Q: How does a minibinder grip a site where acidic side chains lie among aromatic rings, across strands and a neighboring helix? The target is an LptE family protein from a Saprospiraceae bacterium.

Target: MIKTTVLAALCSMALLAGCYSFKGISIPEGAQTFRAGVFEDQTRGTTPPPPTIFNNFTEELKDKIRNETRLDLINSDADIEFTGAITRFDVSYEAPSTNQNAIGGTSGAFNRLTIAVEVSYNYRQDVKKNWKQTFSFYDDFRSDQNLVDVQDELINNIFEQILEQIFQKAFGDW

Starting binder: DLEKLIKEFEFLYSKSIRQIERYKENLRNPSGPNKNDLKLQLRYILKTAKKLEEVFIEIIEALQ

Predicted starting complex, target first:
Amino acid sequence: MIKTTVLAALCSMALLAGCYSFKGISIPEGAQTFRAGVFEDQTRGTTPPPPTIFNNFTEELKDKIRNETRLDLINSDADIEFTGAITRFDVSYEAPSTNQNAIGGTSGAFNRLTIAVEVSYNYRQDVKKNWKQTFSFYDDFRSDQNLVDVQDELINNIFEQILEQIFQKAFGDW
Amino acid sequence: DLEKLIKEFEFLYSKSIRQIERYKENLRNPSGPNKNDLKLQLRYILKTAKKLEEVFIEIIEALQ
Repeated sequence: MIKTTVLAALCSMALLAGCYSFKGISIPEGAQTFRAGVFEDQTRGTTPPPPTIFNNFTEELKDKIRNETRLDLINSDADIEFTGAITRFDVSYEAPSTNQNAIGGTSGAFNRLTIAVEVSYNYRQDVKKNWKQTFSFYDDFRSDQNLVDVQDELINNIFEQILEQIFQKAFGDW
Repeated sequence: DLEKLIKEFEFLYSKSIRQIERYKENLRNPSGPNKNDLKLQLRYILKTAKKLEEVFIEIIEALQ
């Protein structure tokens, strides 16, 4: 058992030592700073989001950009500005295919939390690079679970995906 | 109890299949998959797989 654990650790280190081509990020050459305004609540559904998610999303976006680019975070008059709103926070009931029987009688039915975020990207030096786009993702939970009991994990999973989509749109070399 | 554990196992299994299908769709993207996006999707699948393992162990323990 000890030898197997050491072997697994050594294999993991060898995999990390394997150089892989990192996909480059594309930042406008004149850009050195960025900011992100607090994302607004523009949700319209019957499911109220936790009030903390708007600031949490904004801080996670700031952290991602600060950690993954050379851009410096400032509070105003940045070269690149992100603004926007969370526009969906909806739970839907999903009835998947009946071809697969479920153990315990929950025959594939589930609930889905969907979050959408509208983002405005502004580059001060070239307005032709500006864009506005909605990004969305979802995560699933059991039909017999209450959203409030599981929503923190679901929101975290969804935000990770939406933040990556935003990052790829803004800075991906496509 | 056991019935609730089996329901949770089935849900997580079905969820993992849906996550894998989304991963496969991303691999077929004609613009090419982003490496960070692929890693994030695999981490998402791994989170589900870890929960599956936990529930499976609980089922075994319930059977004694």

A: The binder offers charged and aromatic groups from two helices joined by a loop. All structures and binding effects here are model predictions, untested by experiment. Each variant is compared with the template, the best design so far.

Q: What does K15L+L40V do?

A: Binder K15 pairs with target D139 and hydrogen-bonds to the D140 backbone, while L40 rests against target E160, Q161 and E164. Predicted affinity is far lower. No reliable pose emerges; lost charge pairing, reduced packing or both may be responsible.

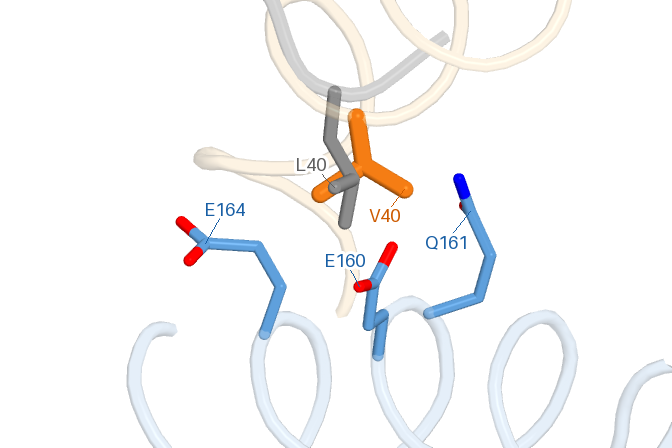
L40V near target E160, Q161 and E164, with the old side chain gray, the new orange and target residues blue. In every panel, a dashed line is a polar contact in that particular model; a bond that most other predictions lack is treated as absent in the text.

Q: And F11I+Q41I?

A: Binder F11 nestles among target F110, D140, F141 and R142; Q41 grazes target Q161. The variant scores far below the template. Its placement is uncertain, perhaps because isoleucine cannot replace a flat ring.

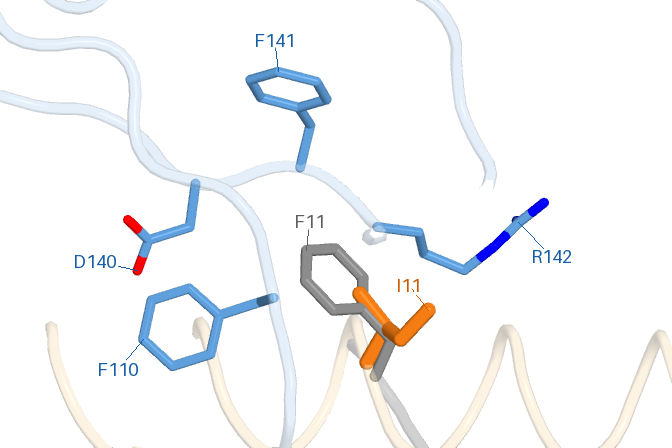
F11I beside target F110, D140, F141 and R142.

Q: What about F11H+D37R?

A: Along with F11, this replaces D37, which brushes target E164 and Q168. The pair is expected to reduce affinity. The binder shifts, H11 keeps the ring's contacts except target F110, and R37 skims target Q165. Histidine may be too small or polar here.

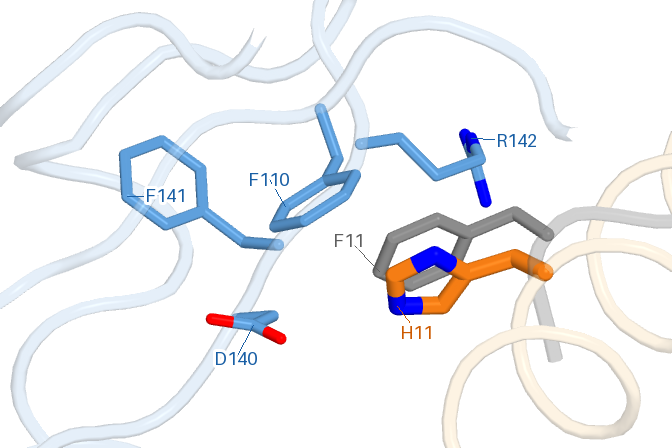
F11H with target F110, D140, F141 and R142.

Q: How does G32K+P33Y fare?

A: Both loop residues start out only grazing target K23. This variant scores far above the template and replaces it. In a shifted pose, Y33 lies against target Q165 and K32 brushes W174. Binder D37 settles against target Q165 and Q168, and R22 bonds to the target's Y138 backbone, though K47 loses its salt bridge to target E160. Better packing around the loop probably helps, but neither change is isolated.

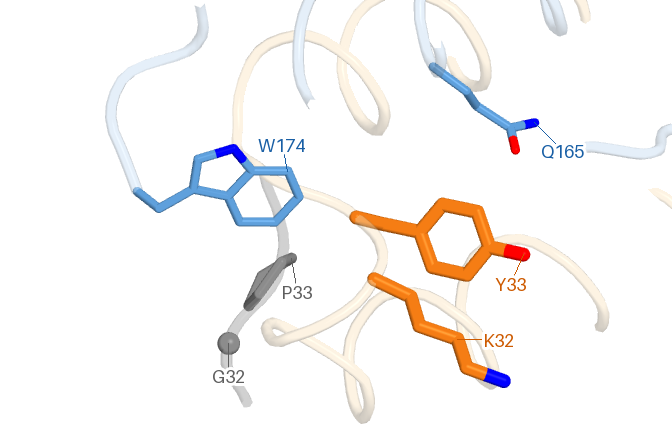
G32K+P33Y with target Q165 and W174.

Q: On that template, what follows from K15L+R18L?

A: K15 pairs with target D139; R18 pairs with target D140 and leans on F110, near the like-charged R112. The changes are predicted to diminish binding sharply. No dependable pose remains, suggesting that these aspartates need positive partners.

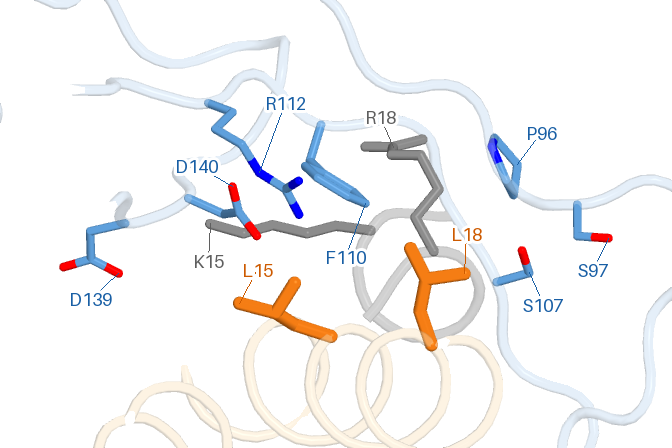
K15L+R18L near target F110, R112, D139 and D140.

Q: What about Y33F+L40I?

A: Y33 meets target Q165, while L40 contacts target E160, Q161 and E164, its backbone bonding to Q161. Predicted affinity is much lower. The binder moves, F33 has no stable partner, I40 trades target E160 for Q165, and binder N34 releases Q168. The hydroxyl, leucine's shape or both may matter.

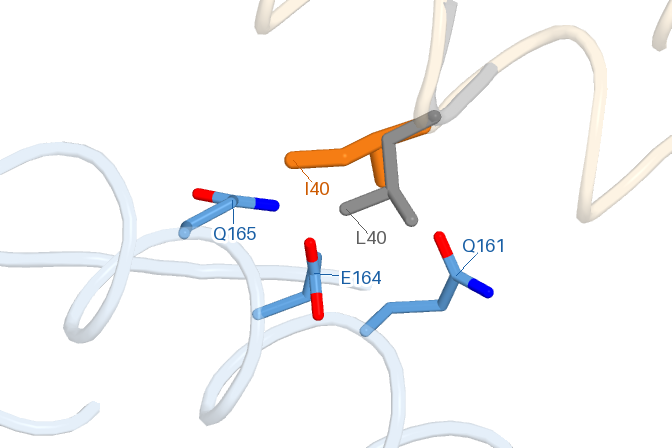
L40I beside target Q161, E164 and Q165.

Q: And F11L+Y44G?

A: F11 occupies its aromatic patch, and Y44 hydrogen-bonds to target D139 and N157. This scores far below the template. Docking becomes uncertain, plausibly because each helix loses an interface ring, and glycine can also loosen a helix.

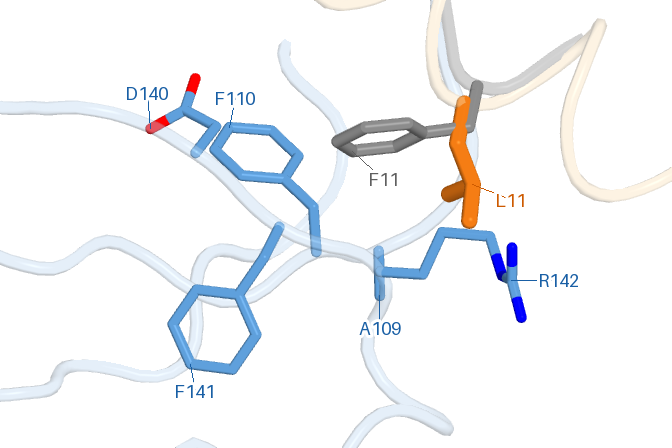
F11L among target F110, D140, F141 and R142.

Q: What happens with R18Y+N34Q?

A: R18 bridges to target D140; N34 bonds to target Q168 and touches W174. The pair is expected to reduce affinity greatly. With no trustworthy pose, a lost salt bridge or an overlong amide is only a possible cause.

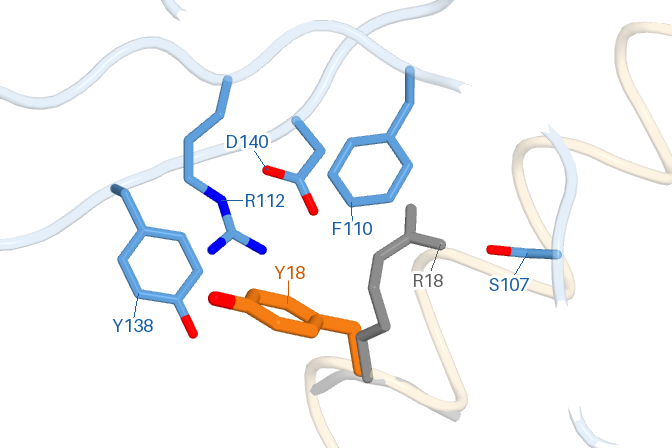
R18Y near target F110, R112, Y138 and D140.

Q: How about F11Y+R22A?

A: F11 sits by target F110 and F141, while R22 lies along target F137 and Y138, bonding to the latter's backbone. Predicted affinity is far lower. The pose is unresolved, and truncating R22 could explain that as readily as the added hydroxyl.

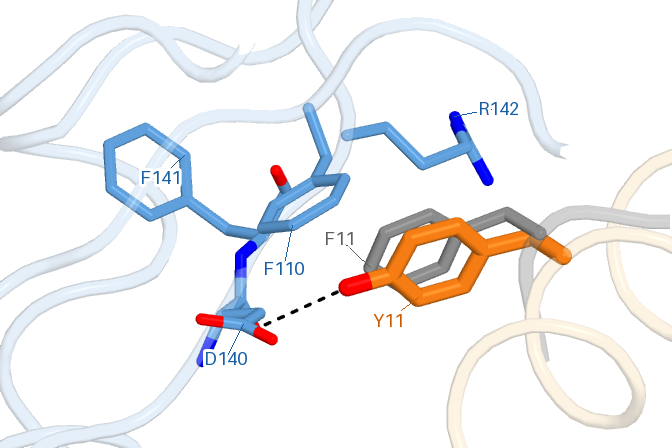
F11Y with target F110, D140, F141 and R142.

Q: What does R22F+K51N give?

A: R22 holds that backbone, and K51 forms a salt bridge with target E153. The variant scores far below the template. In the shifted complex, F22 only skims target Y138 and N51 has no lasting contact. A ring apparently cannot supply arginine's reach and hydrogen bonding, though losing the bridge may also count.

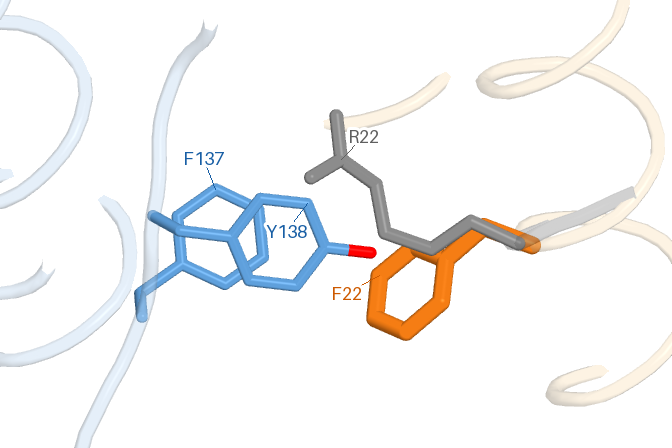
R22F beside target F137 and Y138.

Q: And E8T+K47R?

A: E8 pairs with target R142, and K47 hydrogen-bonds to target N157. Together the changes are predicted to diminish binding greatly. T8 makes just a hydrogen bond to R142, while R47 keeps N157 and adds a salt bridge to target E160. Losing E8's charge may outweigh that gain.

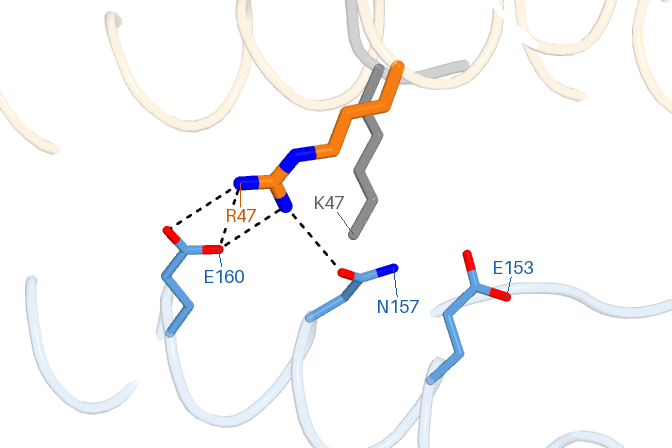
K47R near target E153, N157 and E160.

Q: What about S14G+N34I?

A: S14 lightly touches target S107; N34 engages target Q168 and W174. Predicted affinity is much lower. G14 grazes target T106, and I34 finds no regular partner. The missing amide, a more flexible helix or both could be the cause.

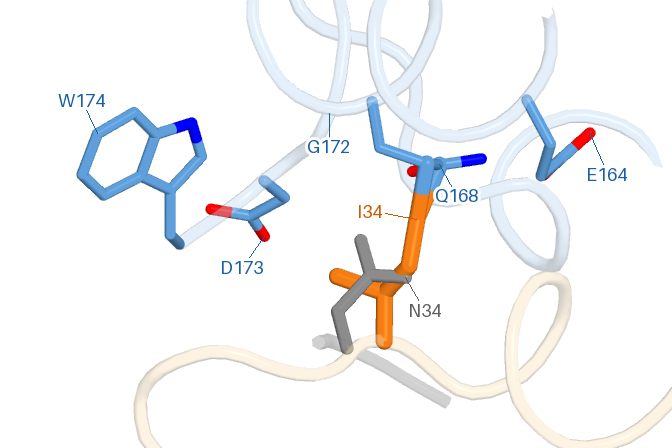
N34I near target Q168, G172, D173 and W174.

Q: How does K32Y+K51L compare?

A: K32 brushes target W174, and K51 pairs with target E153. It scores far below the template. Neither replacement holds a contact, and the lost salt bridge is a plausible contributor.

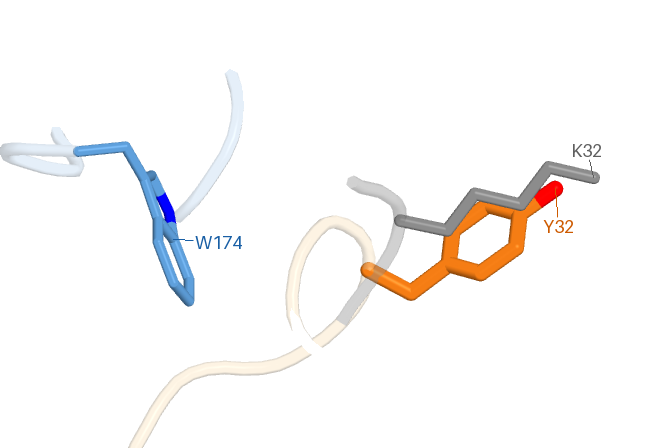
K32Y beside target W174.

Q: And F11N+R18E?

A: Both original residues contact target F110 and D140. These changes are expected to reduce affinity steeply. No clear pose forms, possibly because the ring is gone and glutamate would repel D140.

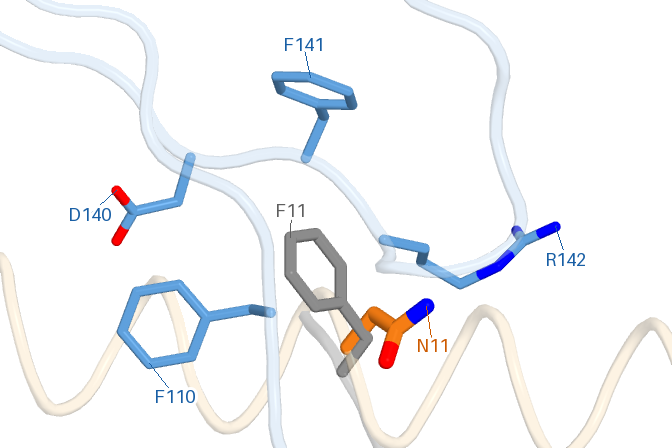
F11N among target F110, D140, F141 and R142.

Q: What comes of R22M+P30Q?

A: R22 spans target F137 and Y138, while P30 just reaches target W174. Predicted affinity is far lower. The binder shifts, Q30 makes no persistent contact, and M22 touches Y138 without the backbone bond. That again suggests a need for a hydrogen-bond donor, although removing proline may also unsettle the loop.

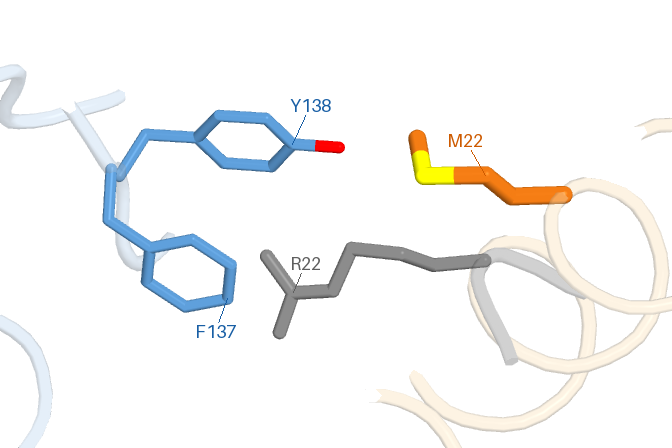
R22M with target F137 and Y138.

Q: What about N36K+K47R?

A: N36 rests against target Q168, and K47 bonds to target N157. The pair is predicted to boost binding and is carried forward. K36 still meets Q168, while R47 exchanges the N157 bond for a salt bridge to target E160. Extra positive charge may suit this acidic helix. K47R also appears with E8T in a much poorer variant, so it cannot take sole credit.

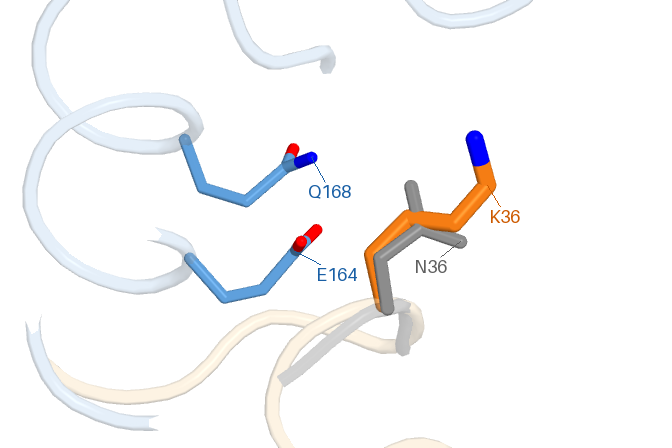
N36K near target E164 and Q168.

Q: Which design is best overall?

A: The one carrying G32K+P33Y+N36K+K47R, which scores far above the start and has a confidently modelled interface.

Its sequence: DLEKLIKEFEFLYSKSIRQIERYKENLRNPSKYNKKDLKLQLRYILRTAKKLEEVFIEIIEALQ

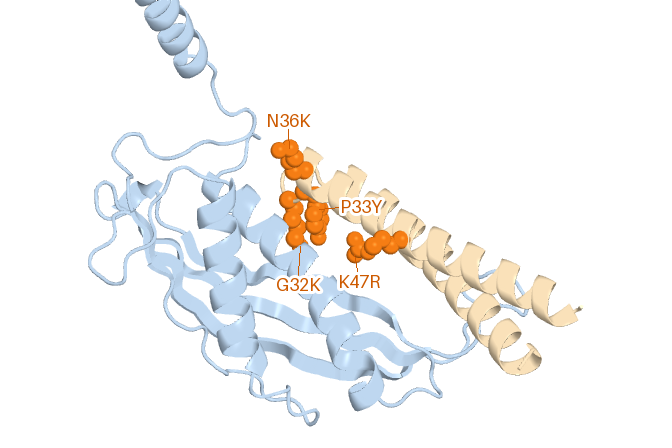
The final complex, with the target pale blue, the binder pale orange and changed side chains as orange spheres.

Q: What does this target want from a binder?

A: On the binder's first helix, the predictions favor phenylalanine at 11 against target F110 and F141, surrounded by complementary charges: E8 for target R142, K15 for D139 and R18 for D140. Position 22 suits a long donor, arginine, reaching the target's Y138 backbone.

In the loop, they favor K32 together with Y33 on target Q165, and the short amide of N34 on Q168. On the second helix, they favor leucine at 40 for packing, Y44 bonding to target D139 and N157, and positive side chains: K36, R47 facing target E160, and K51 facing E153.

They disfavor stripping those charges, replacing F11 or N34, and putting glycine in the helices. Because the changes all come in pairs, each preference at a single position remains an inference.